# Mutations in a nanobody against the lepA carrier domain

The nanobody covered a mostly helical surface on the carrier domain of the hybrid PKS-NRPS synthetase lepA from Aspergillus flavus, where exposed aliphatic side chains lay between acidic ones. It met this surface with both its CDR loops and its framework.

Target sequence: EALSLAEGELRLVWQDVLQQTAQTGRIDSRTDFFMAGGNSLLLVKLQGAIKNAYGLSIALKDLYRCSTLGRMATLIDAEK

Starting nanobody: QVQLQESGGGLVQAGGSLRLSCAASGRTFSIKFSGWFRKAPGKEREFVAAINLSSGSTYYADSVKGRFAFSRDNAKNTVYLQMNSLKPEDTAVYYCVALTRWRDDSGYDITRLYWGQGTQVTVSS

Backbone model:
């Protein structure tokens, strides 16, 4: 269950965006944003948070396509 | 805007304990999460623990559950990581991280991650 640096950073951003909808349990590499309590509005907020935290403008369609923590972290690393 | 200073690292024998501190300064009211990551030789930096400062909820990597525990002193803007039953595989540089969120003058939410410089923990066998 060890998260990479990218996954660990992104997990904190997810937890902030998901706020009280986040489970107190695990968010791991395979966790899907929408299954963890996310929705379309929260994905827009996540897009903004990613832009703020990483300086990256990632299209919503790409975040939908890469909606698990691991895939999204890989997407972010590739855009760096 | 936020600076993080770790302390409390050192050399300890297996089975021993250490308490790490992470003191925050600057715009500390904006900190939503504080946490710890570690980098062991030959490994990628990995998540260790985090605390939601609003709710008090804590999160731990499986490898440290039951051995490591958070505490905090809100008046000093400091979080602590109590590390008990230390093992040689806990040897690493431990980094403090903070996730901040605040609303700028234009009404936009700003999310940032801040890192400390790291503190070495060495657990001898």
């Amino acid at each position: 269950e060890a998260l990479s640096l990218a996954e660990g950073e992104l997990r904190l951003v997810w937890q902030d965006v998901l706020q009280q909808t986040a489970q107190t349990g695990r968010i791991d590499s395979r966790t899907d944003f929408f299954m963890a309590g996310g929705n379309s509005l929260l994905l827009v907020k996540l897009q903004g948070a990613i832009k703020n935290a990483y300086g990256l403008s990632i299209a919503l369609k790409d975040l939908y396509r890469c909606s698990t923590l691991g895939r999204m972290a890989t997407l972010i690393d590739a855009e760096k | 805007q936020v600076q993080l200073q770790e302390s409390g690292g050192g050399l300890v024998q297996a089975g021993g304990s250490l308490r790490l501190s992470c003191a925050a300064s600057g715009r500390t009211f904006s900190i939503k999460f504080s946490g710890w990551f570690r980098k062991a030789p030959g490994k990628e930096r990995e998540f260790v623990a985090a605390i939601n400062l609003s709710s008090g909820s804590t999160y731990y990597a499986d490898s440290v559950k039951g051995r490591f525990a958070f505490s905090r002193d809100n008046a000093k803007n400091t979080v602590y990581l109590q590390m008990n039953s230390l093992k040689p595989e806990d040897t690493a540089v431990y980094y403090c991280v903070a996730l901040t969120r605040w609303r700028d003058d234009s009404g936009y939410d700003i999310t940032r991650l801040y890192w400390g410089q790291g503190t070495q923990v060495t657990v001898s066998s």

All structures and outcomes here were computed, with each verdict resting on a predicted interface and none on an experiment. Each design added mutations to the incumbent, the best nanobody up to that point. Mutated residues always belong to the nanobody, and numbering is sequential along each chain, not by an antibody scheme.

## Design 1: S57A and L99V

In CDR3, L99 lay against target L12, V13 and D16, while S57 in CDR2 only grazed target T24. With alanine at 57 and valine at 99, predicted affinity was far lower, and the starting nanobody was kept. No reliable complex emerged. Valine may have been too short to reach the hydrophobic patch, although its effect was not separated from that of S57A.

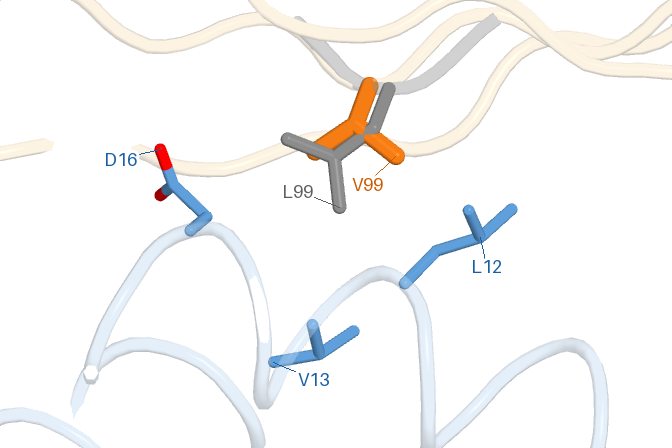
L99V beside target L12, V13 and D16, with the old side chain gray, the new one orange and target residues blue. Only one of the repeated predictions is pictured each time, with dashes for its possible hydrogen bonds; only those that persist from model to model count as bonds in the text.

## Design 2: R101L and R112K

Two CDR3 arginines were replaced: R101 had formed a salt bridge with target D16, and R112 had brushed target N52. The design scored far below the incumbent and could not be placed with confidence. Leucine cannot pair with a carboxylate, which made R101L a likelier cause than the charge-preserving R112K.

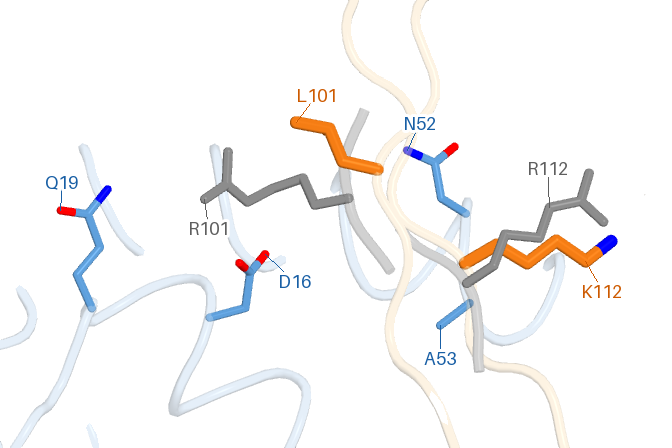
R101L and R112K with target D16, Q19, N52 and A53.

## Design 3: L99R and R101K

L99 had covered target L12, V13 and D16, next to the salt bridge from R101 to that aspartate. Together the mutations were predicted to impair binding severely, and no dependable pose was found. Arginine may have brought charge onto a nonpolar patch, while lysine may not have reproduced the geometry of the original ion pair.

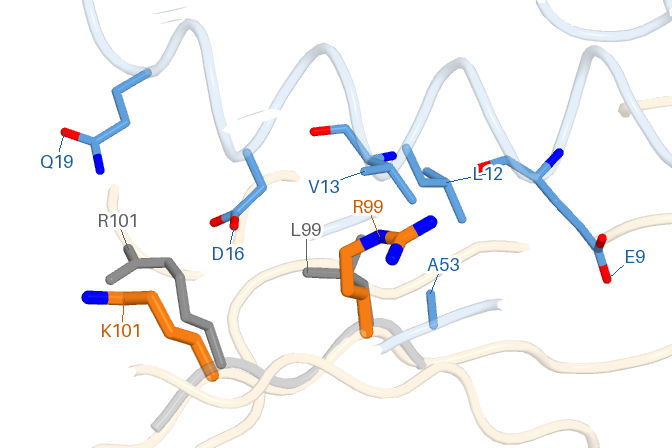
L99R and R101K laid onto the earlier pose, near target L12, V13 and D16.

## Design 4: F33T and L113K

F33 in CDR1 had rested on target L12, Q15 and D16, and L113 in CDR3 on target E9. Predicted affinity was much lower, with the binding geometry unresolved. Although lysine could in principle pair with that glutamate, losing two hydrophobic side chains may have outweighed any attraction.

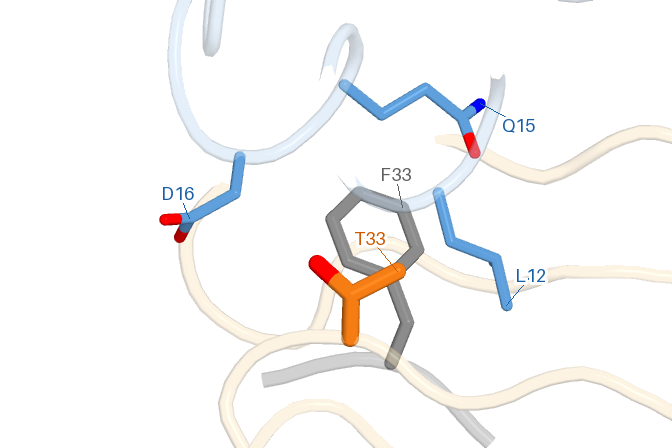
F33T with target L12, Q15 and D16.

## Design 5: Y59W and V97T

Y59 in CDR2 had leaned on target T24, and V97 in CDR3 had lightly touched target L12. This pair scored well below the incumbent and gave no trustworthy complex. Either the larger ring or a new hydroxyl beside the target leucine could have been responsible.

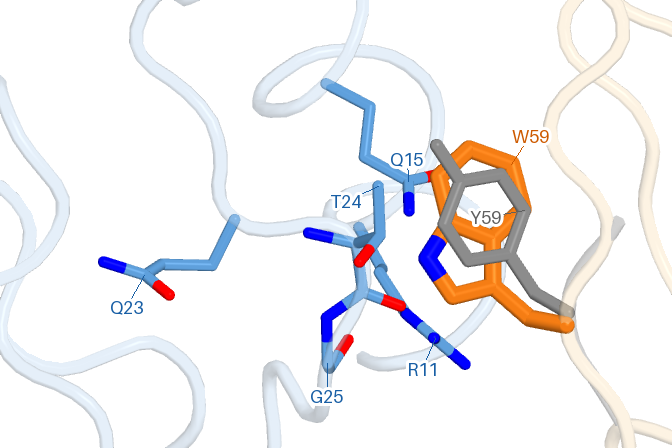
Y59W superimposed on the earlier pose, with target R11, Q15 and T24.

## Design 6: F33L and L99R

Both original residues had contacted target L12 and D16, with F33 also reaching target Q15 and L99 target V13. The substitutions were predicted to impair binding greatly, leaving the orientation uncertain. As in design 3, charge at position 99 was a plausible cause, but it again came with a second change.

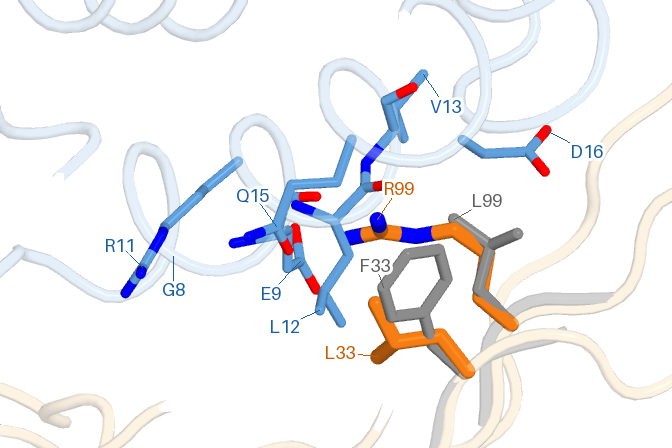
F33L and L99R laid onto the earlier pose, with target L12, V13, Q15 and D16.

## Design 7: K32G and R101K

Target D16 had made marginal contact with K32 in CDR1 and a salt bridge with R101. After these mutations, predicted affinity was far lower and no convincing pose remained. A positive charge at 101 was therefore not sufficient here; the shape of arginine may have mattered, or glycine may have loosened CDR1.

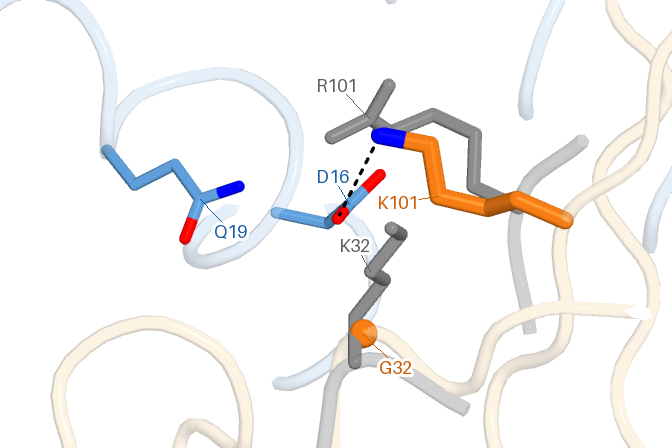
K32G and R101K with target D16 and Q19.

## Design 8: T111V and L113V

T111 in CDR3 had sat against target A49 and shared a backbone hydrogen bond with target A53, while L113 had met target E9. The double valine variant scored far below the incumbent, without a reliable placement. Valine could in principle keep the backbone bond, so the lost hydroxyl at 111 or the shorter reach at 113 seemed more likely explanations.

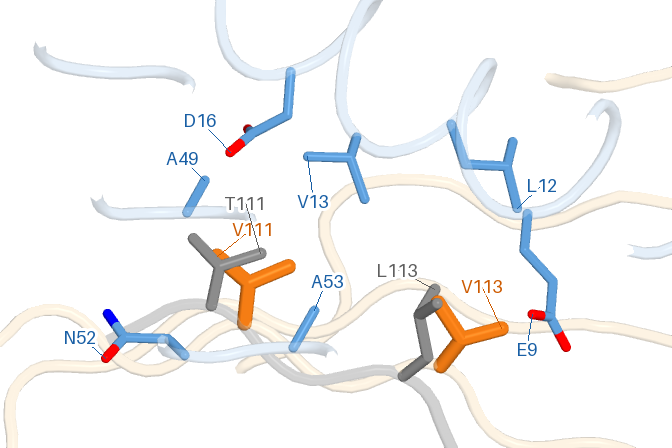
T111V and L113V with target E9, A49, N52 and A53.

## Design 9: R101L and L113Y

Leucine replaced the arginine paired with target D16, and tyrosine replaced the leucine beside target E9. Predicted affinity was much lower. The complex was too uncertain to assign contacts, but the missing ion pair, the bulk of the new ring or both could account for the loss.

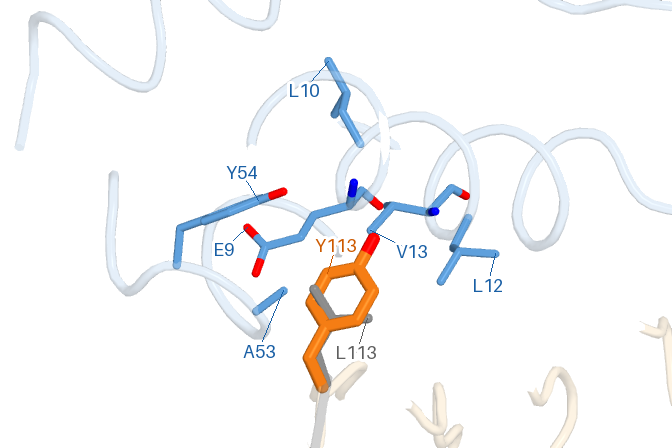
L113Y overlaid on the earlier pose, among target E9, L12, V13, A53 and Y54.

## Design 10: R112Y and L113Y

R112 had skimmed target N52, and its neighbor L113 had pressed on target E9. Tyrosines at both positions were predicted to impair binding heavily, and no credible pose was obtained. Because R101 was retained this time, the result added to the suspicion that position 113 accommodated a ring poorly.

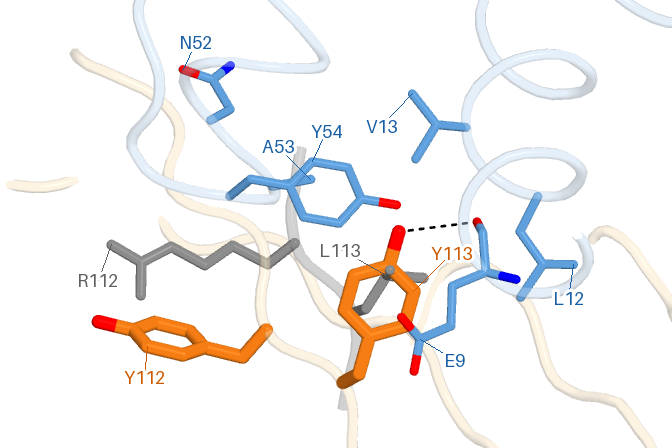
R112Y and L113Y with target E9, N52, A53 and Y54.

## Design 11: F33Y and L99R

F33 and L99 had together covered target L12, V13, Q15 and D16. The variant scored far below the incumbent, which was still the starting nanobody, and its placement was unreliable. Every design carrying L99R had fared similarly, consistent with a need for a nonpolar residue there, so little could be concluded about F33Y.

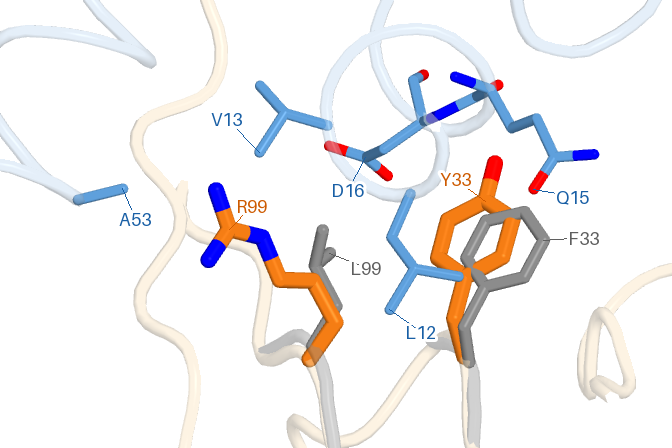
F33Y and L99R laid onto the earlier pose, with target L12, V13, Q15 and D16.

## Design 12: F33N and S34T

The F33 ring had lain across target L12, Q15 and D16, whereas the adjacent S34 had no steady target contact. Predicted affinity was higher, and this design became the incumbent.

N33 touched target L12 and hydrogen-bonded to its backbone, and T34 just reached the same residue. The pose shifted: nanobody K32 gained a salt bridge to target D16, framework E46 met target A2, and framework F47 formed a backbone hydrogen bond with target L3. Nanobody R101 lost its packing and salt bridge with target D16, and T111 lost contact with target A49. A compact amide may have let the nanobody settle differently on the helix, although neither mutation was tested alone.

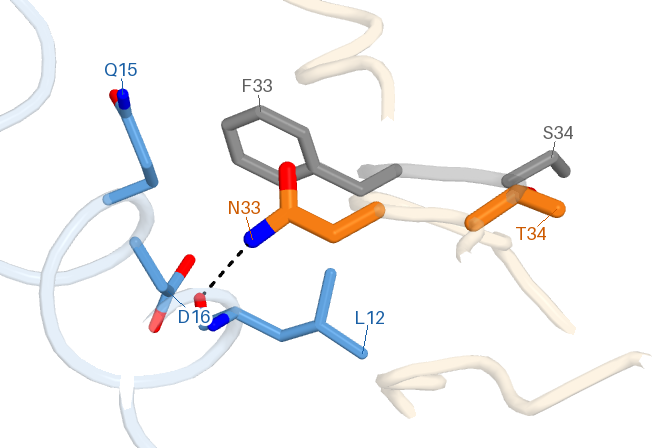
F33N and S34T with target L12, Q15 and D16.

## Design 13: D109E and R112K

In the new incumbent, D109 in CDR3 had no persistent target contact, and R112 grazed target N52 and A53. Predicted affinity was essentially unchanged, so the mutations were not carried forward. E109 likewise made no steady contact and K112 kept the same light ones, though nanobody A61 lost its packing against target A2. These peripheral positions apparently tolerated changes that preserved charge.

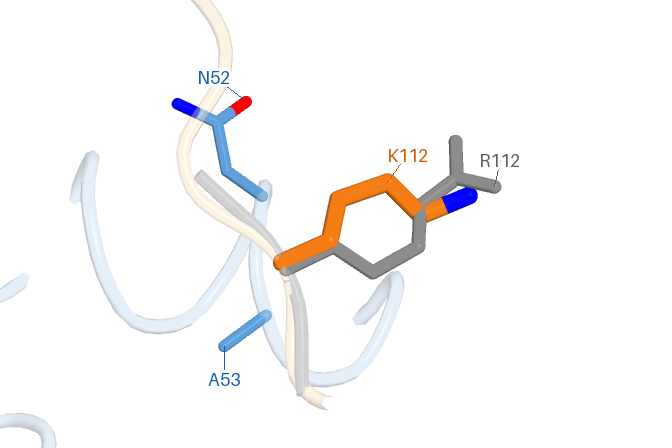
R112K with target N52 and A53.

## Design 14: T58I and L113Y

T58 in CDR2 had made glancing contact with target R11 and G25, and L113 now rested on target A53 and Y54. The design scored far below the incumbent, with no well-defined complex. Crowding by tyrosine at 113 would fit designs 9 and 10 as well, though T58I may have contributed.

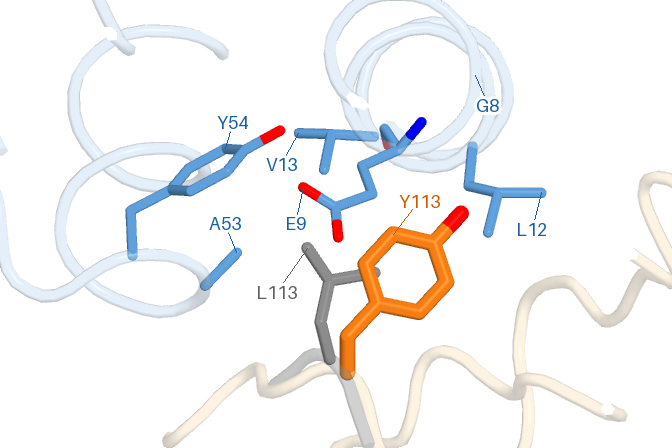
L113Y superimposed on the earlier pose, with target E9, L12, A53 and Y54.

## Design 15: G35Y and Y59I

G35 in CDR1 had scarcely reached target L12. Y59 had lain against target L3 and R11 and hydrogen-bonded to the backbone of that leucine. The mutations were predicted to impair binding severely, and the pose could not be established. Isoleucine lacks the ring and hydroxyl of tyrosine, and there may have been no room for a large side chain at 35.

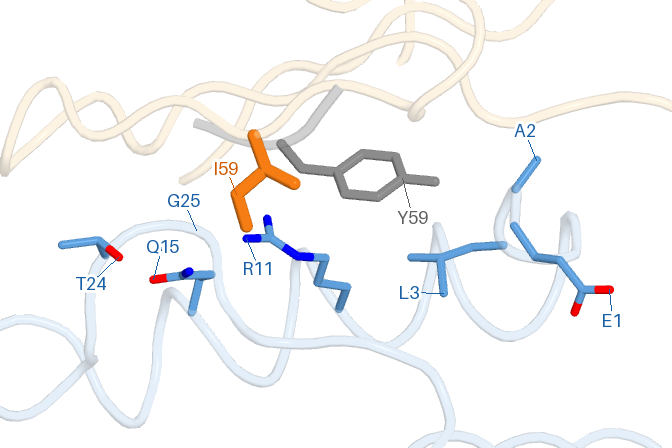
Y59I laid onto the earlier pose, with target L3, R11 and T24.

## Design 16: F29S and W102Y

Neither F29 in CDR1 nor W102 in CDR3 had touched the target consistently. With serine and tyrosine in their places, the design scored far above the incumbent and replaced it.

The new residues made no steady target contact either. Elsewhere, nanobody N33 gained packing against target Q15, framework F47 reached target R11, and framework R45 formed a backbone hydrogen bond with target L5. The salt bridge from nanobody K32 to target D16 disappeared, as did hydrogen bonds from nanobody N52 and Y59 to the backbones of target Q15 and L3, respectively. Contacts at the mutated sites did not explain the gain, which may have arisen indirectly through loop conformation.

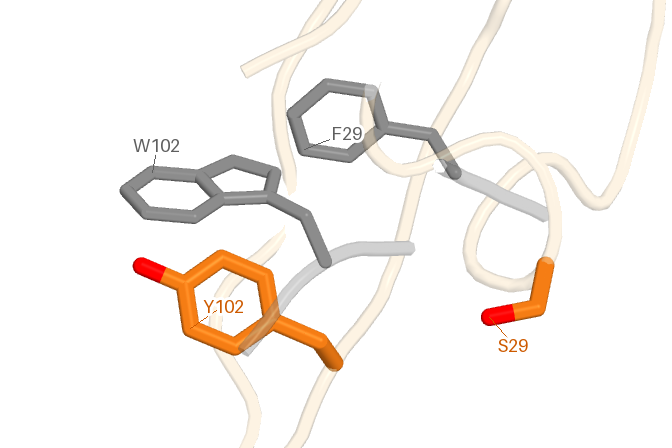
F29S and W102Y, with the old nanobody laid onto the new pose and no target residue close enough to be drawn.

## Design 17: N33G and L113V

N33 had contacted target L12 and Q15 and hydrogen-bonded to the backbone of the former, while L113 had nestled against target E9, L12 and Y54. Predicted affinity was far lower than the incumbent's, and no secure pose was found. Glycine removed the bonding amide and valine shortened the aliphatic side chain, so either could have weakened packing around target L12.

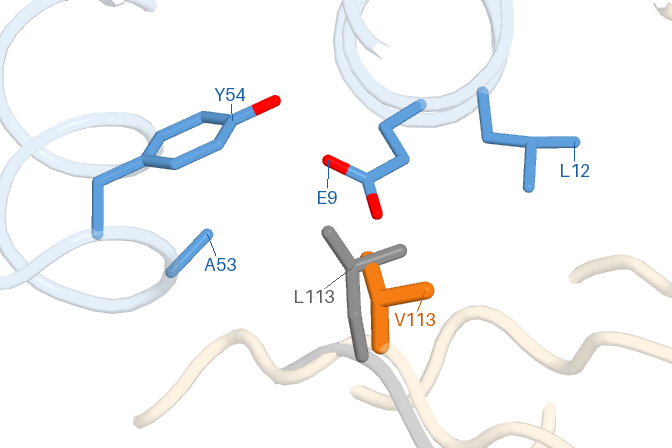
L113V with target E9, L12, A53 and Y54.

## Design 18: N33R and D109E

Arginine replaced the asparagine that met target L12 and Q15, and glutamate replaced D109, which now brushed target N52. This variant scored far below the incumbent and yielded no reliable complex. D109E had been tolerated in design 13, albeit in another background, so a long, charged side chain at 33 was the more probable cause.

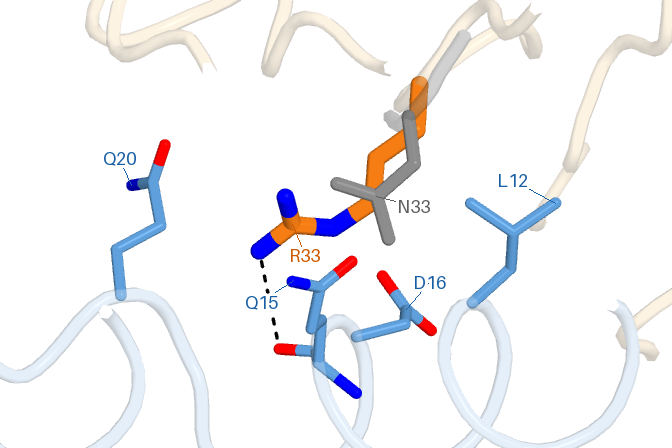
N33R with target L12, Q15, D16 and Q20.

## The nanobody with F29S, F33N, S34T and W102Y

Design 16, which also carried the mutations of design 12, was the best overall. It scored far above the starting nanobody, and its interface was predicted with confidence.

Final sequence: QVQLQESGGGLVQAGGSLRLSCAASGRTSSIKNTGWFRKAPGKEREFVAAINLSSGSTYYADSVKGRFAFSRDNAKNTVYLQMNSLKPEDTAVYYCVALTRYRDDSGYDITRLYWGQGTQVTVSS

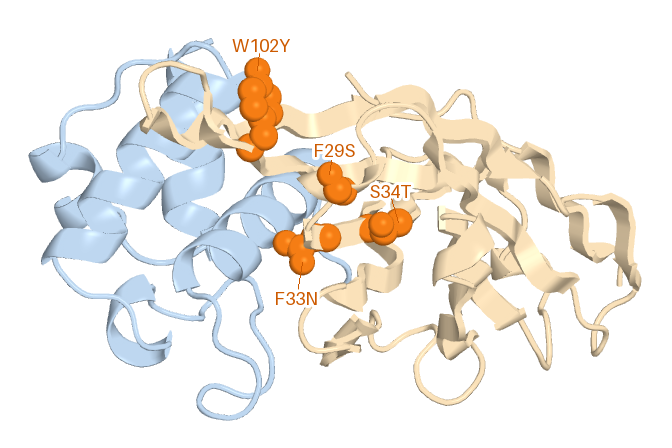
The final complex, with the target pale blue, the nanobody pale orange and side chains that differ from the start as orange spheres.

The predictions favored hydrophobic cover along the target helix, with polar partners around it. Nanobody V97, L99 and L113 gathered around target L12, while framework F37, F47 and W115 extended the cover over target L3, L5, G8 and E9. Nanobody R101 again formed a salt bridge with target D16 in the final model, and Y59 and D62 engaged target R26 through a hydrogen bond and a salt bridge. Backbone hydrogen bonds joined nanobody R45, F47 and T111 to target L5, L3 and A53, respectively.

Because mutations came in pairs, preferences at single positions remained inferences. On that basis, the predictions favored leucine at 99 and 113, arginine at 101, tyrosine at 59, and asparagine at 33 together with threonine at 34. They also favored S29 with Y102, outside the contact surface. They disfavored designs that shortened or charged either leucine, placed an aromatic ring at 113, replaced R101 even with lysine, or exchanged N33 for glycine or arginine.